Substitutions in a minibinder against an MGMT family protein

The target was an MGMT family protein from Candidatus Acidifodinimicrobium mancum.

Target sequence: MDEKIRMKVLKALRRIPHGKVTTYKHLAEIVGTSPRAVGKILSTNDEPDYYPCYKVIRSDGRVGGYTINNRNNRETESEKIRRLRKDGINVKDGLVQSDFIVKMK

Starting binder sequence: NLLLEKAMKRMELMLMEAKVDENTDLDKAQLRLQRNIKKSVRELAKESKENYSDEEIRKVIFEVFEEIDKVFEQLEKERKEKQ

Predicted structure:
């Protein structure tokens, strides 16, 4: 695993403003990797309070999956939605409106 | 908080032992320190006579990570200023 890329992805999560989300595609662009690699890195994050991996969604606005303790199912997706709502992000039918989506620099 | 105080002292020792210099990959060093201190916080909590909840342990880890972030941001700034 490329630990430099991993740390860059995790640090970028800290820059997502409260009440906002970003996308796998955007994180991949700013770090210089692929969206699949970002997804894999986020799936191994065990400190979501400090590195809010749940604030990363698909480019089409869908919340997408969420890995907790190597599980990725409807229950973990529901937890992702719960965390997003706690942060003030509206989720309706698995979708987040574009005005919640930011591109950080 | 006694656990937080012990964790901060342990983190400072780990940072000194890492011997960070101009050639050190700061991203790798930060990730390694985070992994090691997280393990140490859980061990310290187990050794304590106090029964720390999972939430209390997570809060300590969060606060230590904040301090580590500050340290490495300063190290990156200093390296940048020398170049």
């Amino acid at each position: 695993m490329d630990e430099k890329i991993r740390m860059k992805v995790l640090k970028a999560l800290r820059r997502i403003p409260h009440g906002k989300v970003t996308t796998y595609k955007h994180l991949a662009e700013i770090v210089g990797t692929s969206p699949r690699a970002v997804g894999k890195i986020l799936s191994t994050n065990d400190e979501p309070d400090y590195y809010p991996c749940y604030k990363v969604i698909r480019s089409d606005g869908r919340v997408g999956g969420y890995t907790i303790n190597n599980r990725n199912n409807r229950e973990t997706e529901s937890e992702k939605i719960r965390r997003l709502r706690k942060d003030g992000i509206n989720v309706k039918d698995g979708l987040v409106q574009s005005d919640f989506i930011v591109k950080m620099k | 908080n006694l656990l937080l105080e012990k964790a901060m002292k342990r983190m400072e020792l780990m940072l000194m032992e890492a011997k960070v210099d101009e050639n050190t990959d700061l991203d790798k060093a930060q990730l390694r320190l985070q992994r090691n201190i997280k393990k140490s916080v859980r061990e310290l909590a187990k050794e304590s006579k106090e029964n720390y909840s999972d939430e209390e342990i997570r809060k300590v880890i969060f606060e230590v990570f904040e301090e580590i972030d500050k340290v490495f941001e300063q190290l990156e700034k200093e390296r940048k200023e020398k170049q």

All structures and binding outcomes described here were predicted by computation, not measured in a laboratory.

The first variant, p.Lys38Leu in the binder's second helix, ranked about level with the starting design, which remained the incumbent. Lysine had formed salt bridges with target Asp46 and Glu47, whereas leucine only rested against Glu47. Those bridges apparently added little net benefit, as is common when charges must give up water to pair.

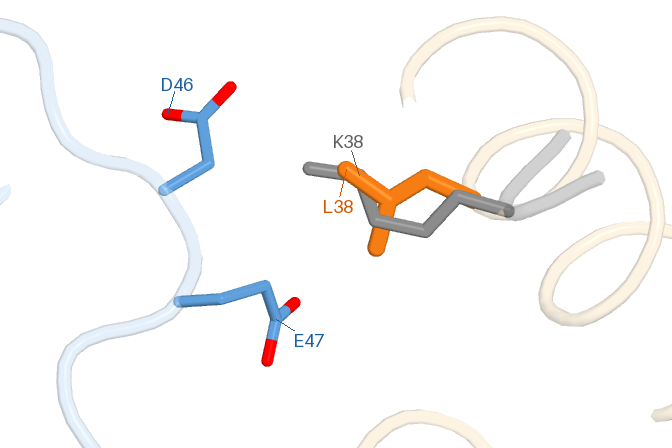
The p.Lys38Leu site, with the old side chain in gray, the new one in orange, and target Asp46 and Glu47 in blue. Throughout, dashed lines are the polar contacts of just the one model drawn; some don't hold up in repeat predictions, and the text doesn't count them.

One helical turn away, p.Gln34Lys gave a far poorer predicted binder. Glutamine had made a hydrogen bond to target Tyr51, and with lysine the binder could not be placed reliably on the target. A charged amine may have been a poor substitute for the neutral amide.

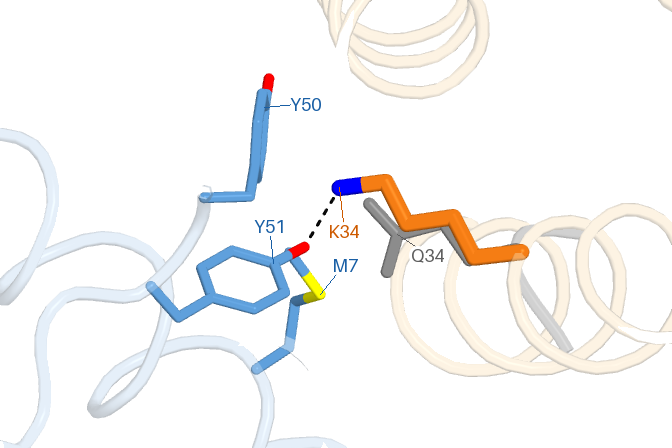
The p.Gln34Lys substitution with target Met7, Tyr50 and Tyr51.

Near the start of the same helix, p.Asp27Tyr ranked better and became the incumbent. Aspartate had touched target Lys4 and Met7 and paired with Lys11. Tyrosine gave up that salt bridge but lay against all of these residues and Lys8 as well, while binder Asp69 took over the pairing with target Lys11. The ring probably suited the nonpolar surface offered by methionine and the long lysine stems.

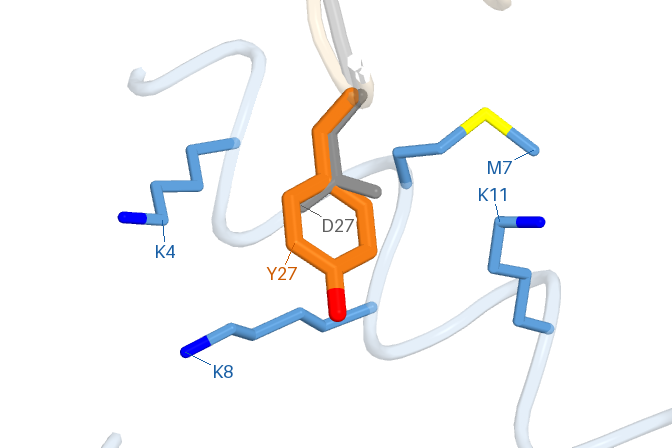
The p.Asp27Tyr substitution beside target Lys4, Met7, Lys8 and Lys11.

The p.Gln30Arg substitution, also in the second helix, was predicted to destabilize the complex greatly. Contact with target Met7 survived, but the hydrogen bond to target Lys11 gave way to a close approach of positive charges. Repulsion was a likely cause, and binder Tyr27 also lost its hold on target Lys8 and Lys11.

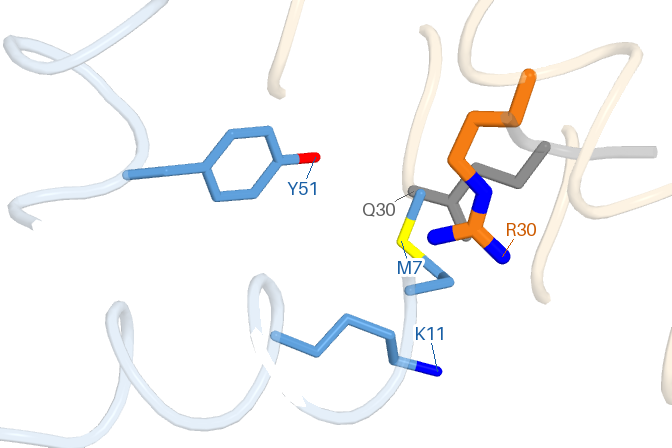
The p.Gln30Arg substitution with target Met7, Lys11 and Tyr51.

In the third helix, p.Glu66Val + p.Asp69Trp ranked far worse. Both acids had leaned on target Tyr50, and Asp69 had also hydrogen-bonded to it and paired with target Lys11. The hydrophobic replacements yielded no dependable model of the complex, and their separate effects could not be told apart.

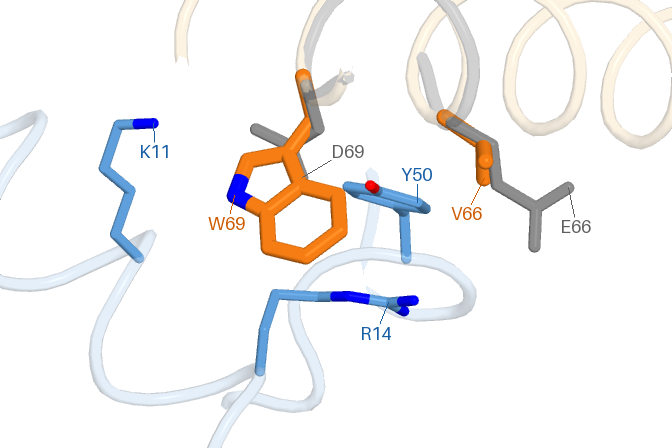
The p.Glu66Val + p.Asp69Trp variant overlaid on the earlier design's pose, with target Lys11, Arg14 and Tyr50.

With p.Arg58Leu, earlier in the third helix, the design was expected to be a much weaker binder. Arginine had formed a salt bridge with target Asp49, which leucine hardly reached. Binder Tyr27 also slipped off target Lys8 and Lys11. A long, positive side chain seemed better suited to this acidic target loop.

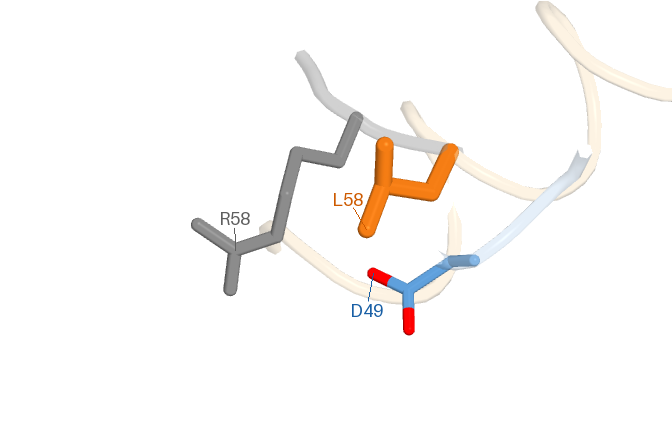
The p.Arg58Leu substitution and target Asp49.

The variant p.Lys19Gly + p.Phe62His was a better predicted binder, and both substitutions were carried forward. Binder position 19, in a loop, had no consistent contact with the target before or after. In the third helix, Phe62 had lain against target Asp49 and Tyr50, whereas histidine kept the Tyr50 contact and hydrogen-bonded to Glu47. Elsewhere, binder Asp25 gained a salt bridge to target Lys4, while binder Arg58 and Asp69 lost theirs to target Asp49 and Lys11. A polar ring plausibly suited the acidic loop, but neither substitution was tested alone.

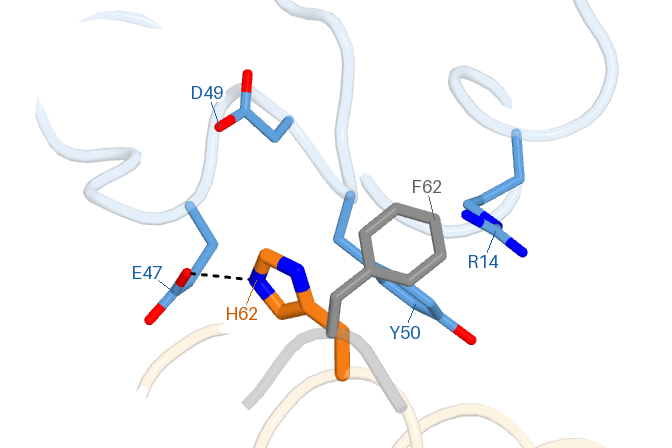
The p.Phe62His substitution among target Arg14, Glu47, Asp49 and Tyr50.

Back in the second helix, p.Gln30Asp + p.Leu31His ranked far worse than the new incumbent. Aspartate stayed against target Met7 and turned the hydrogen bond with Lys11 into a salt bridge. Histidine hydrogen-bonded to target Glu3 but lost leucine's fit against Glu3, Arg6 and Met7. The lost packing may have outweighed the new polar contacts, although either substitution could have been responsible.

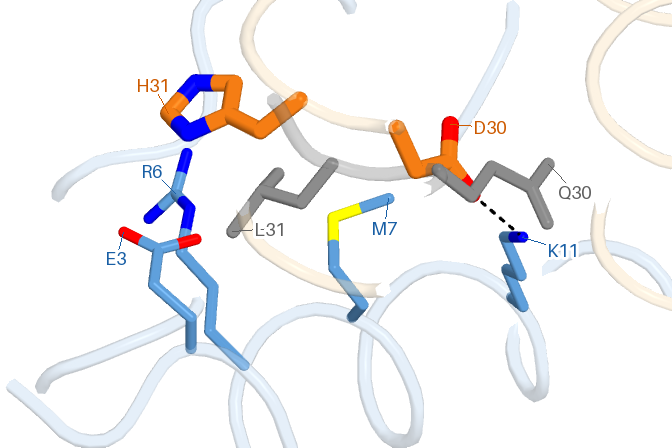
The p.Gln30Asp + p.Leu31His substitutions with target Glu3, Arg6, Met7 and Lys11.

The p.Gln34Val substitution was predicted to destabilize the complex severely. No trustworthy binding arrangement emerged. Valine's short, nonpolar side chain could not supply glutamine's hydrogen bond to target Tyr51, which suggested, as lysine had, that the amide mattered.

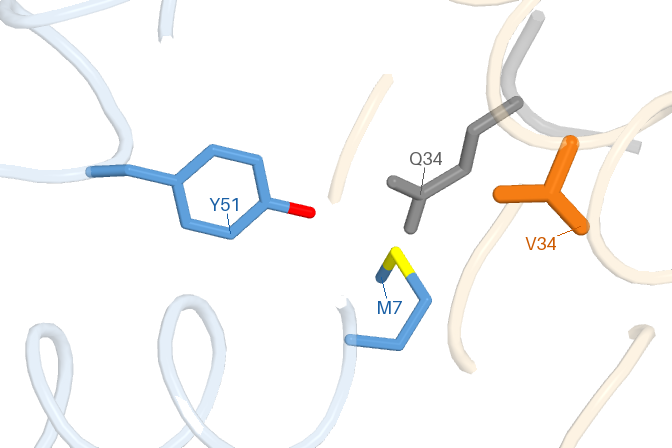
The p.Gln34Val substitution with target Met7 and Tyr51.

Combining p.Lys28Trp + p.Gln34Leu in the second helix gave a much poorer predicted binder. Lys28 had touched target Glu3 and Lys4, but tryptophan reached only Glu3. Leucine settled against target Met7 and made no hydrogen bond to Tyr51. The result agreed with the other replacements of Gln34, though tryptophan may have contributed.

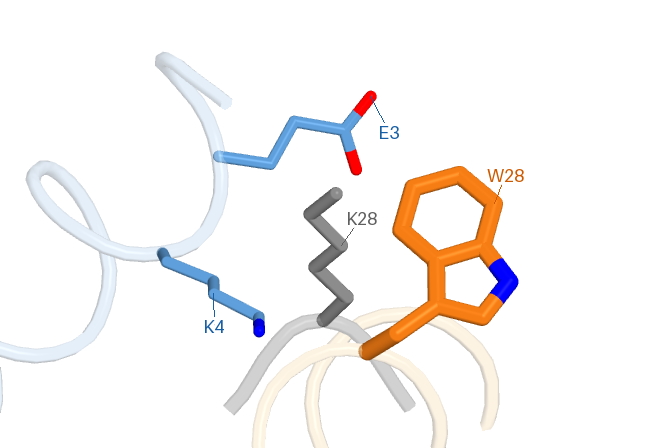
The p.Lys28Trp substitution beside target Glu3 and Lys4.

The third-helix pair p.Glu66Ile + p.Asp69Phe ranked far worse. In the incumbent, both acids had touched target Tyr50 and hydrogen-bonded with it, in Glu66's case through a backbone bond. The variant's position on the target was uncertain, so new contacts could not be assigned. This edge of the interface appeared to need some polar character.

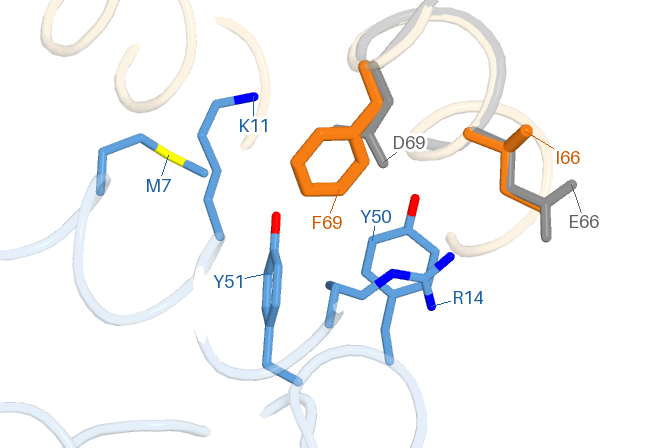
The p.Glu66Ile + p.Asp69Phe variant overlaid on the earlier design's pose, with target Met7, Lys11, Arg14, Tyr50 and Tyr51.

A variant with p.Glu66Met alone was expected to be a far weaker binder. Methionine still lay against target Tyr50, but the backbone hydrogen bond disappeared, and binder Asp25 and Lys28 lost contact with target Lys4. Removing the acid may have shifted how the whole binder sat.

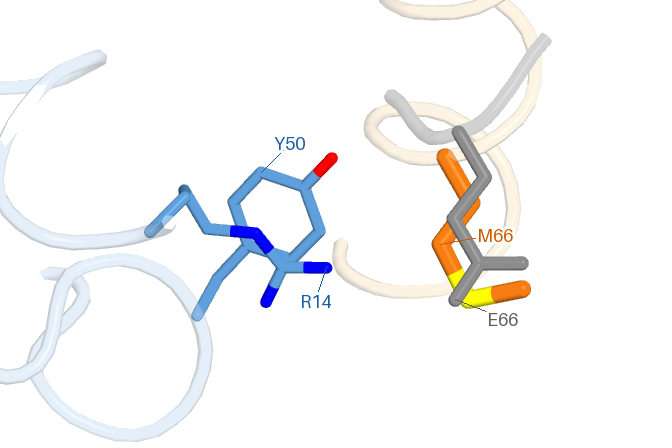
The p.Glu66Met substitution with target Arg14 and Tyr50.

At the same position, p.Glu66Asp left the ranking essentially unchanged and was not kept. Aspartate preserved the packing and backbone bond with target Tyr50, added a further hydrogen bond to it, and paired with target Arg14. Binder Asp69 meanwhile traded its bond to target Tyr50 for a salt bridge with Lys11. Set beside methionine, this suggested that an acidic group mattered more than side-chain length.

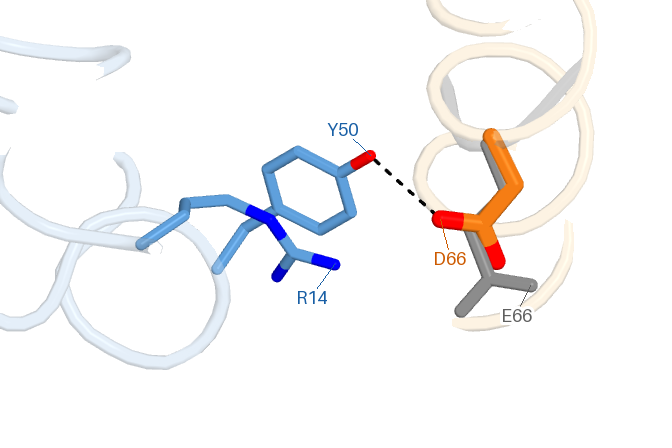
The p.Glu66Asp substitution with target Arg14 and Tyr50.

The variant p.Asp25Tyr + p.Arg58Asn was a poorer predicted binder. Asp25, in a binder loop, had formed a salt bridge with target Lys4, whereas tyrosine leaned on Glu3. Arg58 had by then been bonding to the backbone of target Asp46 and pairing with Glu47, and the shorter asparagine made no lasting contact. Either lost charge pair could have accounted for the decline.

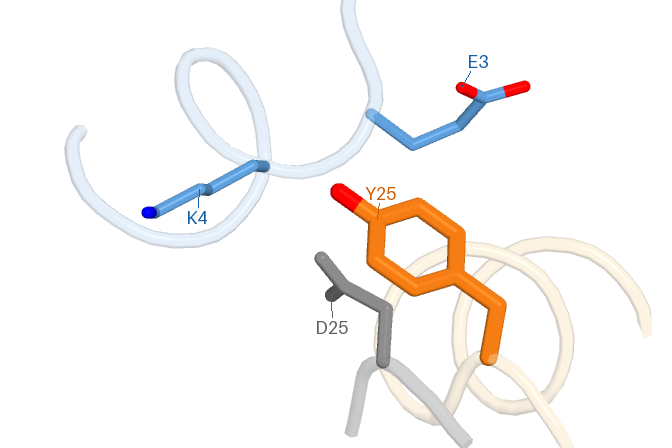
The p.Asp25Tyr substitution beside target Glu3 and Lys4.

In the second helix, p.Leu31Ile was predicted to destabilize the complex substantially. Isoleucine kept contact with target Glu3 and Met7 but not Arg6, and binder Asp25 and Tyr27 came away from target Lys4 and Lys11, respectively. Since the swap preserved size and hydrophobicity, shape was the likely issue, with isoleucine branching closer to the backbone.

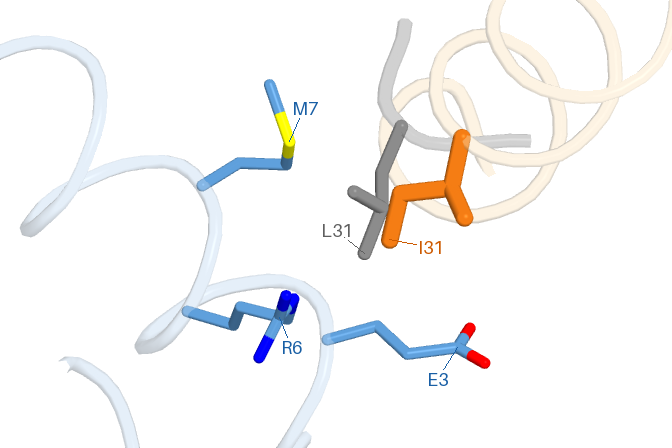
The p.Leu31Ile substitution with target Glu3, Arg6 and Met7.

One turn earlier, p.Lys28Val ranked better and became the incumbent. Valine touched target Glu3 and Lys4 just as lysine had, so the contacts did not explain the gain. Removing a positive charge beside target Lys4 may have helped. Tryptophan had removed it too, but its effect was confounded by the loss of Gln34.

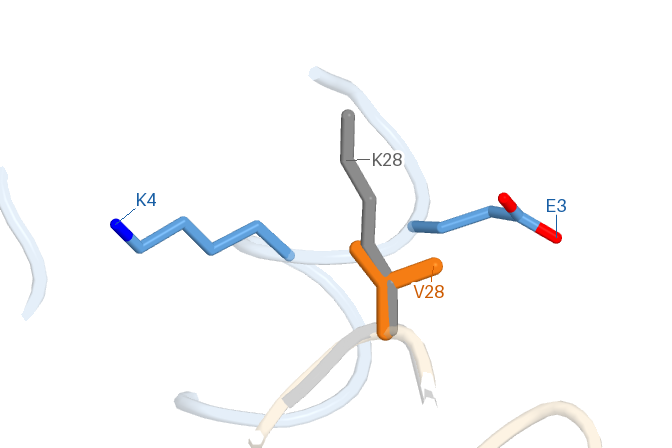
The p.Lys28Val substitution beside target Glu3 and Lys4.

The best design overall carried p.Lys19Gly + p.Asp27Tyr + p.Lys28Val + p.Phe62His. It was a far better predicted binder than the starting design, and its interface was modelled with confidence.

Final binder sequence: NLLLEKAMKRMELMLMEAGVDENTDLYVAQLRLQRNIKKSVRELAKESKENYSDEEIRKVIHEVFEEIDKVFEQLEKERKEKQ

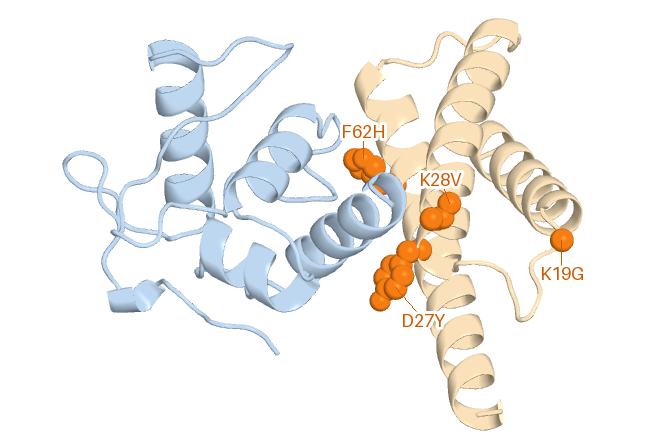
The whole final complex, with the target in pale blue, the binder in pale orange, and side chains that differ from the start as orange spheres.

Against the target's helical face from Glu3 to Lys11, the predictions favored closely fitted packing from the binder: an aromatic ring at 27, a small nonpolar residue at 28 and leucine at 31. Around these, binder Asp25 paired with target Lys4, Gln30 bonded to target Lys11, and Arg32 and Arg35 paired with target Glu3.

Against the target loop from Asp46 to Tyr51, they favored mostly polar partners. These were binder Gln34 for target Tyr51, His62 (introduced together with Gly19) for target Glu47, and acids at 66 and 69 around target Tyr50, with binder Phe65 resting on both tyrosines. Binder Arg58 was best retained, although it was not among the final design's contacts, while position 38 tolerated leucine. The changes to avoid in the binder, on these predictions, were replacing Gln34, putting a positive charge at 30, altering the shape of Leu31, and making position 66 hydrophobic, alone or together with 69.